The starting design was an 86-residue helical minibinder modelled against the transcription antiterminator LacT from Lactobacillus. Every structure and outcome described here was a computational prediction, with no affinity measurement behind it.

Target sequence: MKIAQVLNNNVAVIQDRRGVPAIVMGRGIAFGKRKGDQIDRKKIEKTFKMHDEHTVEDLSGLLKDVPNNFVKTSYSLIEESQEKYGFKVESYLYVTLTMHLYSAYQRIKKGRYQKNYVLPDLGEKFPVAYEIADDFLAGLKKQLGIEFPVSERSSIALHFINAHGDQVNQTKTVNHLDEEIMDTIIQVLKAEGINKTDENEDDFNRLITHIKYFVLRLQHEHFEDHADISMQSIESISKDFPKATATVNKIGQLLNDKYQIQLSKMEGLYLIIHVERLIEGAKE

Starting binder sequence: SNLAPKEGVAVIEYIIEVFKEEGVKSNVDLMYDFLEFAYLNPEATAKQLIALFEMLLRKHMDLTEEQVQSYVEQLREKVREKEEAQ

Predicted starting complex, target first:
């Protein structure tokens, strides 16, 4: 096993003879070592096989300042959740959730922790994600002695909801409240030539999940007054992605007409880029 | 929304300027990866968002190291200007 990248003294990316990357962790496992050096297998405490080389390898550099035991615990809890509930998550979750939790922990230590009032409790609509969040918080307390505020429950659940790229979600209706909107939004997408295919299924379902989350949040949100991008910025994107912009404008008008909700310019940008990825994928 | 704190807004606006200068359609994946991260990490600091932007530039754009560092330094300055305008 040869080192492909040293992240810190205790964490390295390795490649096997087939070029499949893995993250290995152990006390001093990479100390005094460089790219191309051999790993001391006796020092390996944990190995995480990567299913998506592109995302996990590229983003793991963001964890270089995170303590090894924090990374190991977070990664192990993600794997335990997948095993316990029989699902697979997108590989980027390992990095994004670990970094989120460590950042939140640092703010707690400094007395700067701020409750996220825009993340409503959706436990009735996403019960498994919230059970996972509870297990995760308990695991962090047990293994690291870190007690997060219960308000982190929704943040952790959101990471799993978004990273749950399994196909099971598209066959389950979590909440009847939004079925009529979702059917109409799917028809707007179809009218614009954006159809669910085998190749785009994960991206298509993720778009639908994000729209569901926006609708649910805006129906239950009691807190606002956030920074937003300028009109000039959104207009610049609109010029470069005219079909995606027209699609998102139709969706936004539908949501406004039915529910008197209005996307921010930032939320509109997110949907425009998401729709544009679907449009580009369909040209293949 | 909390999807984009003040520092995140500054970073996103600078990325839009980069898109304008470098050709927007070639950078859709950069913007998507960045917005996905920001969506999942509403409490991300400017330092974390800048580090992410640097990595995404290397991942998605055909830039020299000098060009990457130039964009990153311009982003740092934009974030400082937004902070000072408060």
């Amino acid at each position: 096993m040869k080192i492909a990248q040293v992240l810190n003294n205790n964490v390295a990316v390795i490649q096997d003879r087939r070029g499949v990357p893995a993250i290995v962790m152990g006390r001093g496992i990479a100390f005094g070592k460089r790219k191309g050096d051999q790993i001391d297998r006796k020092k390996i405490e944990k190995t995480f096989k990567m299913h998506d080389e592109h995302t996990v390898e590229d983003l793991s550099g963001l964890l270089k300042d995170v303590p090894n035991n924090f990374v190991k615990t977070s990664y192990s809890l993600i794997e335990e959740s997948q095993e316990k509930y029989g699902f697979k998550v997108e590989s980027y979750l390992y990095v994004t959730l670990t970094m989120h939790l460590y950042s939140a922990y640092q703010r707690i230590k400094k007395g700067r922790y701020q409750k996220n009032y825009v993340l409503p409790d959706l436990g009735e609509k996403f019960p498994v994600a919230y059970e996972i969040a509870d297990d995760f918080l308990a695991g962090l307390k047990k293994q690291l002695g870190i007690e997060f505020p219960v308000s982190e429950r929704s943040s952790i659940a959101l990471h799993f909801i978004n990273a749950h790229g399994d196909q099971v979600n598209q066959t389950k209706t979590v909440n009847h409240l939004d079925e009529e909107i979702m059917d109409t939004i799917i028809q707007v997408l179809k009218a614009e030539g954006i159809n669910k295919t085998d190749e785009n299924e994960d991206d298509f379902n993720r778009l639908i999940t994000h729209i569901k989350y926006f609708v649910l949040r805006l129906q239950h949100e009691h807190f606002e007054d956030h920074a937003d991008i300028s009109m000039q910025s959104i207009e610049s994107i609109s010029k470069d992605f005219p079909k995606a912009t027209a699609t998102v404008n139709k969706i936004g008008q539908l949501l406004n007409d039915k529910y008197q909700i209005q996307l921010s310019k930032m939320e509109g940008l997110y949907l425009i880029i998401h729709v544009e990825r679907l449009i580009e994928g369909a040209k293949e | 929304s909390n999807l984009a704190p003040k520092e995140g807004v500054a970073v996103i606006e600078y990325i839009i300027e980069v898109f304008k200068e470098e050709g927007v359609k070639s950078n859709v994946d950069l913007m998507y990866d960045f917005l996905e991260f920001a969506y999942l990490n509403p409490e991300a600091t400017a330092k974390q968002l800048i580090a992410l932007f640097e990595m995404l530039l290397r991942k998605h754009m055909d830039l020299t190291e000098e060009q990457v560092q130039s964009y990153v330094e311009q982003l740092r300055e934009k974030v400082r200007e937004k902070e000072e305008a408060q």

The binder's first helix lay along the target loop containing A227 to S230 and the helix after it. Its second helix set V28, M31, Y32 and L35 against the target helix bearing L269 to R277, with polar contacts from binder D29 and E36 alongside. Its third helix reached target D58, L59 and L62. This design served as the parent sequence until a mutant surpassed it.

The first mutant carried D29->S, replacing a second-helix aspartate that formed a salt bridge with target R277. It performed about as well as the parent sequence in silico and was not retained. Serine only grazed R277, and binder Y39 lost contact with target Y213. The salt bridge apparently contributed little, as is common for charge pairs that compete with water.

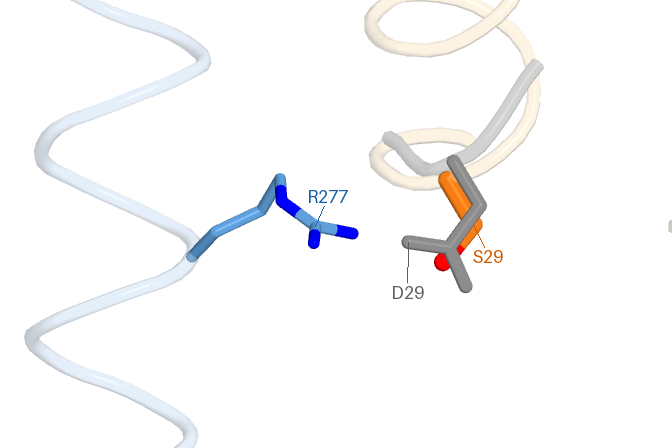
D29->S beside target R277, with the old side chain in gray, the new one in orange and the target in blue. The close-ups each come from a single predicted structure, whose polar contacts are dashed; a bond that most other predictions lack is treated as absent in the text.

Further along that helix, E36->F replaced a glutamate hydrogen-bonded to target Y92 and Y270. The substitution was expected to reduce affinity greatly, and no reliable binding pose emerged. Phenylalanine lacks oxygens to accept bonds from the tyrosine hydroxyls, which probably accounted for part of the loss.

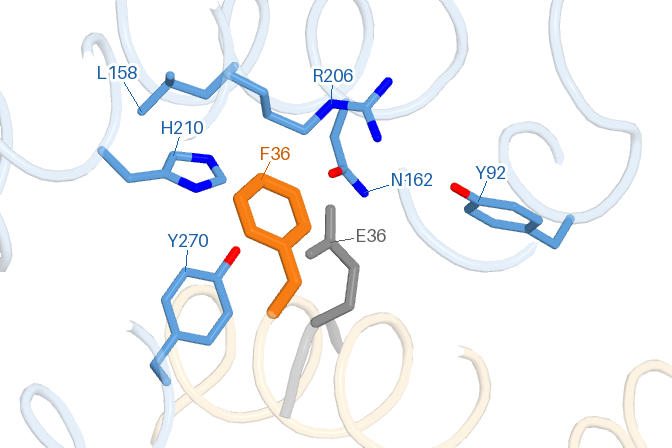
E36->F among target Y92, R206, H210 and Y270.

Q48->M altered a third-helix glutamine that only brushed target L62, M99 and S103. In silico, the mutant underperformed by a wide margin and could not be placed with confidence. The polar amide may have mattered, but such light contacts did not explain so large an effect.

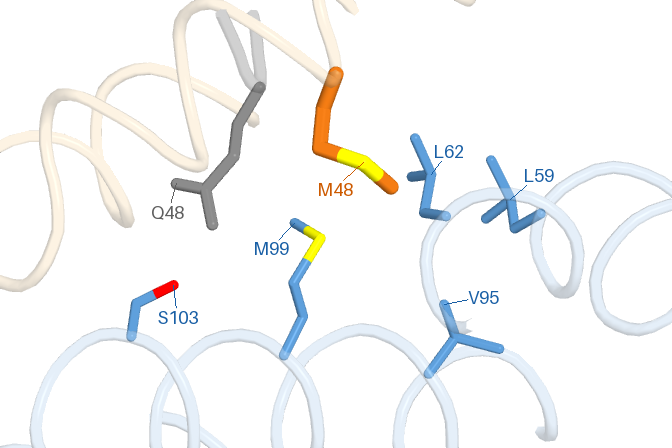
Q48->M near target L62, M99 and S103.

The next mutant combined L35->K, E36->D and E43->K. Binder L35 had rested on target L269, Y270 and I273, E36 had bonded to the two target tyrosines, and the loop residue E43 had met target H100 and R107. A severe reduction in affinity was predicted, with no dependable pose. Lysine on a hydrophobic patch, an acid with shorter reach and a positive charge near R107 were all plausible causes, but their effects could not be separated.

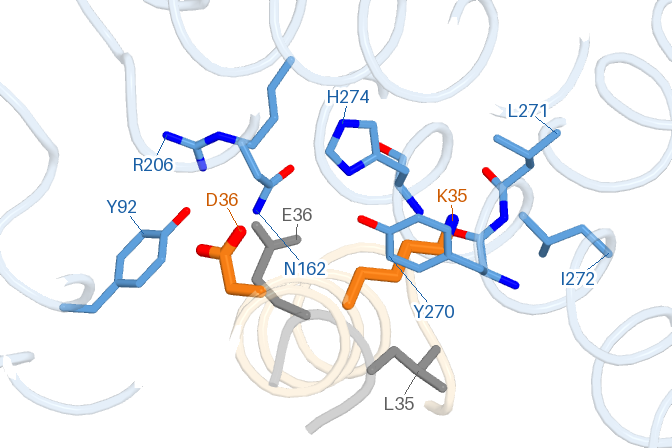
L35->K and E36->D with target Y92, Y270 and H274.

E22->R reversed the charge of a first-helix residue that had no lasting contact with the target. This mutant outperformed the starting design in silico and became the parent sequence. Arginine found no stable partner on the target either, so direct contacts offered no explanation. A change in overall charge or in interactions within the binder may have helped.

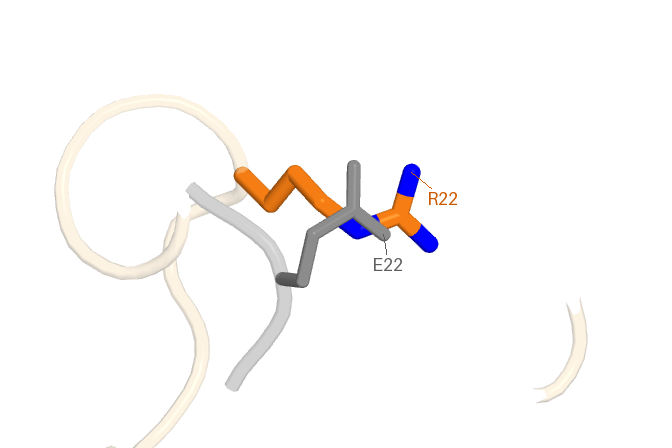
E22->R, with no target residue close enough to be drawn.

In the binder's N-terminal loop, P5->G replaced a proline that made no consistent contact with the target. The predicted result was a large reduction in affinity. Glycine also stayed clear of the target, while binder Y32 lost its packing against target I273 and binder L40 gained contact with target L158. Since proline restricts the backbone and glycine frees it, the loop may have lost useful rigidity.

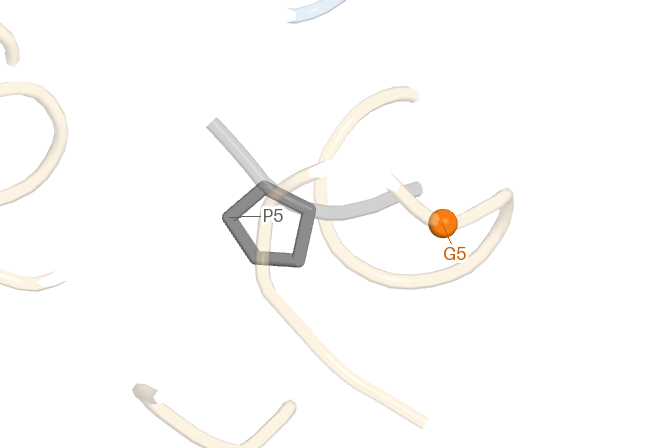
P5->G, with no target residue within drawing range.

S1->Y enlarged the terminal residue, which had lightly touched target H226. The mutant underperformed the parent sequence in silico. The binder shifted, tyrosine merely skimmed target R217, and binder M55 parted from target L62. The ring seemed to find no surface that would compensate for the rearrangement.

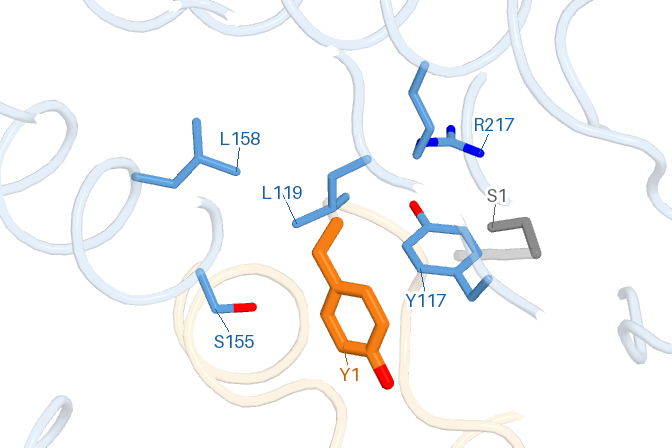
S1->Y with target Y117, L119, L158 and R217.

E13->D, L52->V and K59->Q were introduced together. In the first helix, E13 had lain against target I229 and hydrogen-bonded to the backbone and side chain of S230. In the third, L52 had grazed target L59 and L62, and K59 had formed a salt bridge with target D58. The combination was expected to reduce affinity sharply, and its placement was uncertain. Aspartate may have been too short to reach S230, although the smaller valine or the missing positive charge could also have been responsible.

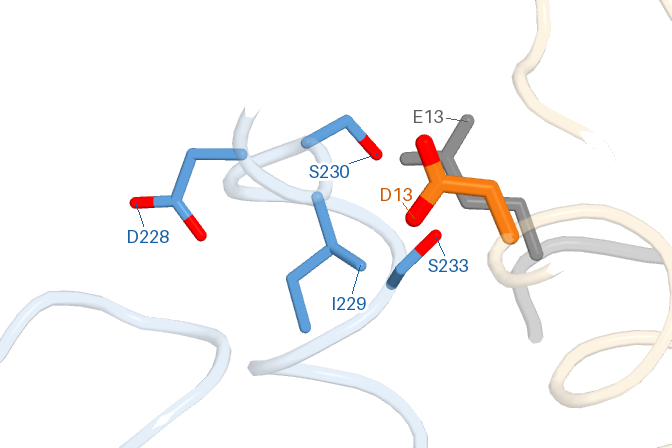
E13->D beside target D228, I229, S230 and S233.

Another mutant joined V9->H, Y32->S and K59->R, one in each helix. V9 had nestled against target A227, D228 and I229, Y32 had covered target I273, H274 and R277, and K59 had paired with target D58. It underperformed heavily in silico and gave no trustworthy pose. Because arginine preserved the charge, disrupted packing at position 9 or 32 seemed the likelier cause, though neither was tested alone.

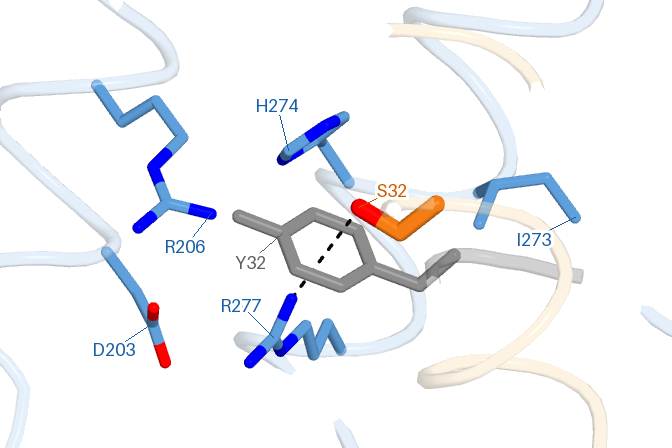
Y32->S among target D203, I273, H274 and R277.

E43->I changed the loop after the second helix, where glutamate leaned on target R107 but also sat near the like charge of target E152. Predicted affinity was reduced. Isoleucine settled against target H100 and A104, and binder L52 gained packing with target L62. These contacts and the relief of repulsion apparently did not make up for removing an acid from beside R107.

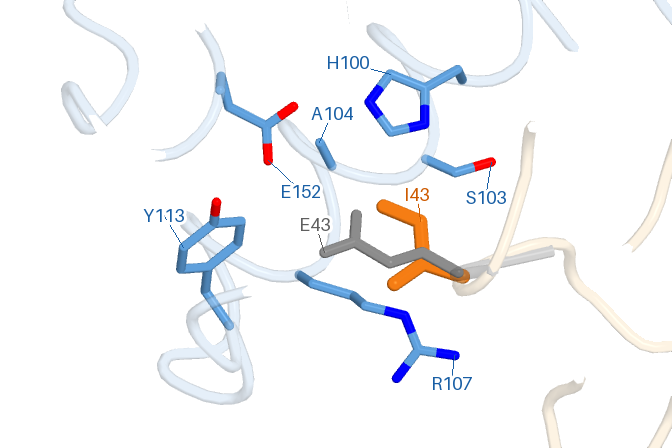
E43->I near target H100, A104, R107 and E152.

M31->F, N41->H and Q48->S came next. In the parent sequence, M31 contacted target L269 and I273, the loop residue N41 lightly met target T96, M99, H100 and H159, and Q48 lay against target M99 while bonding to S103. The mutant underperformed markedly in silico. Phenylalanine kept the same partners and histidine rested on T96, but serine had no persistent contact. The pose shifted, and among the losses was the bond from binder E36 to target Y270. The rigid ring may have displaced the second helix, or the loss of Q48 may again have been costly.

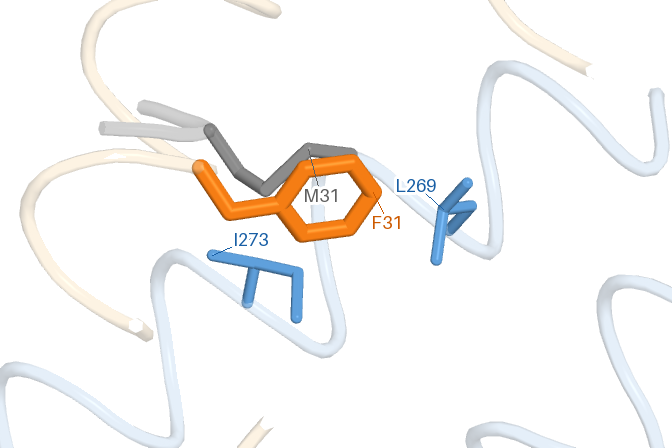
M31->F against target L269 and I273.

A further mutant combined A4->P, Y14->G and L40->Q. The loop residue A4 had touched target M266, Y14 in the first helix had no regular partner, and L40 in the second had contacted target Y92, H159 and N162. Together the substitutions were expected to enhance affinity greatly, and all three joined R22 in the parent sequence. Proline remained on M266, and glutamine formed a hydrogen bond with Y92. In the shifted pose, binder K6 reached target A227, while binder Y32 and E36 gained hydrogen bonds to target D203 and H274, respectively. A stiffer loop and a polar partner for Y92 may have favored this seating, but no single substitution could be credited.

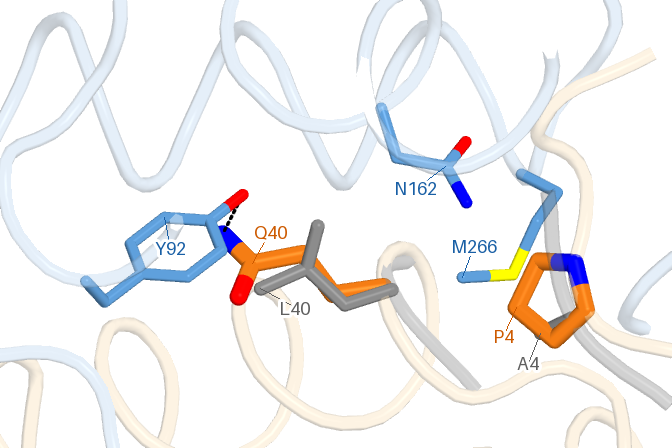
L40->Q and A4->P with target Y92, N162 and M266.

On this background, E13->R was combined with S26->E and L52->I. E13 had bonded to target S230 and S233, the loop residue S26 had bonded to target D240 and touched F241, and L52 had no sustained contact. A steep reduction in affinity was predicted, and the binder had no well-defined position. Arginine may have fitted poorly beside the serines, or the new glutamate may have repelled D240.

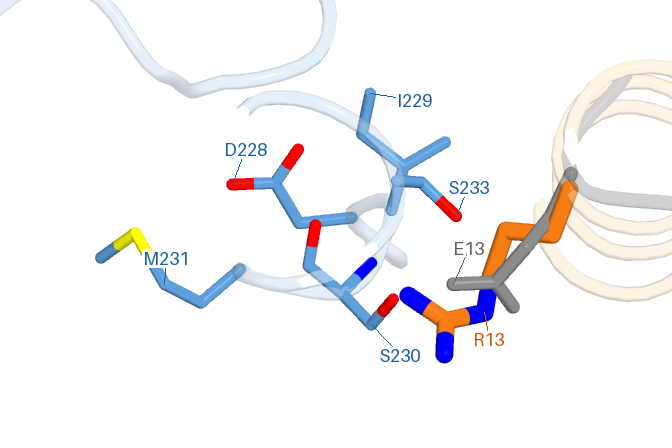
E13->R beside target I229, S230, M231 and S233.

E13->Q alone removed the charge from the glutamate that met target I229, S230 and S233, while preserving its length. Expected affinity was essentially unchanged, and the parent sequence kept E13. Glutamine retained the packing on I229 and the bond to the S230 backbone, but not the bonds to the serine side chains. Reach and backbone bonding therefore seemed more important here than charge.

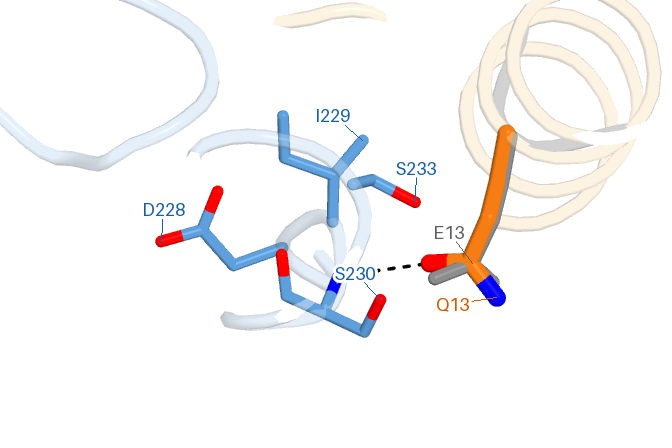
E13->Q beside target D228, I229, S230 and S233.

Between the first two helices, K25->Y replaced a lysine that lay across target D240 and F241 and bonded to the D240 backbone. This mutant underperformed in silico. Tyrosine kept only the packing on D240, and as the pose moved, binder L3 and Y39 lost target E267 and M266, respectively. A flexible, positively charged hydrogen-bond donor probably suited this acidic site better than a ring.

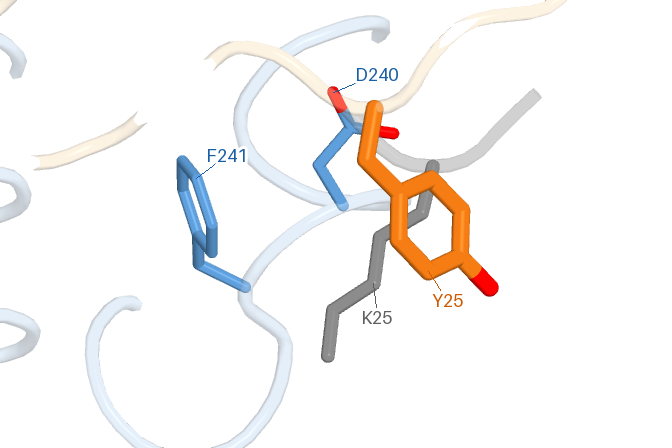
K25->Y next to target D240 and F241.

E36->W replaced the second-helix glutamate, which now hydrogen-bonded to target Y270 and H274. The substitution was expected to reduce affinity. Tryptophan gave up both bonds and lay against target T55, L59, Y92 and R206. Elsewhere, binder F37 and E43 gained contacts, but D29 came near the like charge of target E280. Since a large ring could be accommodated, lost hydrogen bonding seemed a better explanation than size alone for both aromatic substitutions at this position.

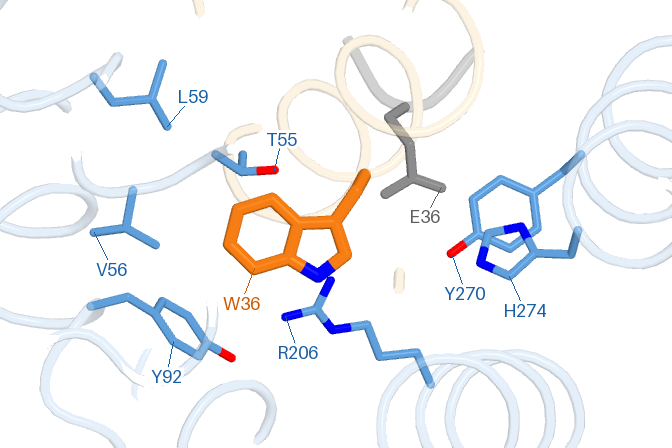
E36->W among target T55, L59, Y92, R206, Y270 and H274.

I12->L, V28->D and L56->E changed one residue in each helix. I12 had touched target M266, V28 had fitted against target F241, E276 and E280, and L56 had no steady partner. In silico, the mutant underperformed the parent sequence by far. Leucine contacted both M266 and target L269, while aspartate remained against F241 and placed its charge beside E276. The binder shifted, losing packing between V9 and target D228 and between E36 and target H274. Repulsion at position 28 was a plausible cause, although it was not isolated.

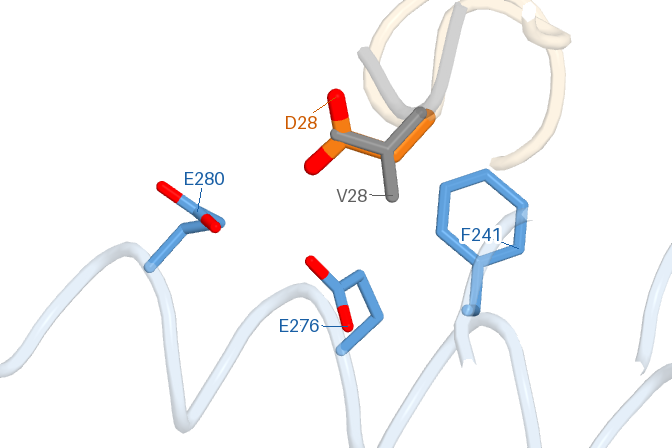
V28->D against target F241, E276 and E280.

The best design overall carried A4->P, Y14->G, E22->R and L40->Q. It far outperformed the starting design in silico, and its interface was predicted with confidence.

Final binder sequence: SNLPPKEGVAVIEGIIEVFKERGVKSNVDLMYDFLEFAYQNPEATAKQLIALFEMLLRKHMDLTEEQVQSYVEQLREKVREKEEAQ

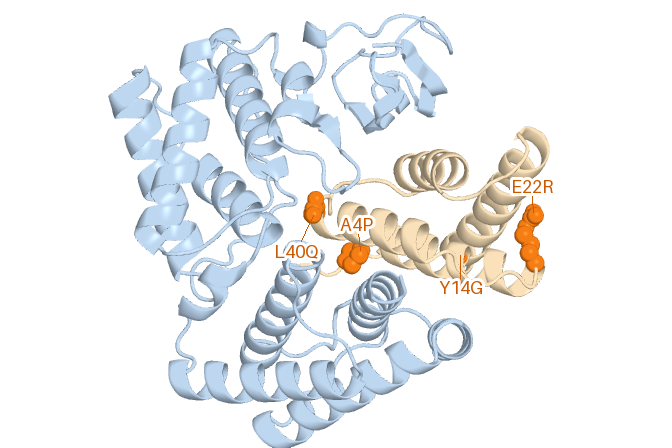
The final complex, with the target in pale blue, the binder in pale orange and side chains that differ from the start as orange spheres.

Taken together, the predictions favored a binder whose second helix combined hydrophobic packing with hydrogen bonds. Nonpolar M31 and L35 covered the target patch around I273, V28 met target F241, and aromatic Y39 lay on target F214, M266 and Y270. Binder Y32, E36 and Q40 supplied polar groups for target D203, Y270, H274 and Y92. On the first helix, nonpolar V9, I12 and I16 provided packing, and either glutamate or glutamine at position 13 reached the target S230 backbone. The favored loops had hydrogen-bond donors K25 and S26 facing target D240, and prolines at positions 4 and 5. Arginine was preferred to glutamate at position 22 despite making no steady contact, whereas the D29 salt bridge appeared dispensable.

Single substitutions argued against aromatic residues at binder positions 1, 25 and 36, glycine at 5, isoleucine at 43 and methionine at 48. Less certainly, because the evidence came from combined substitutions, the predictions also disfavored acids facing target D240 or E276, a charge in place of binder L35, a change of reach at position 13, and removal of the Y32 ring.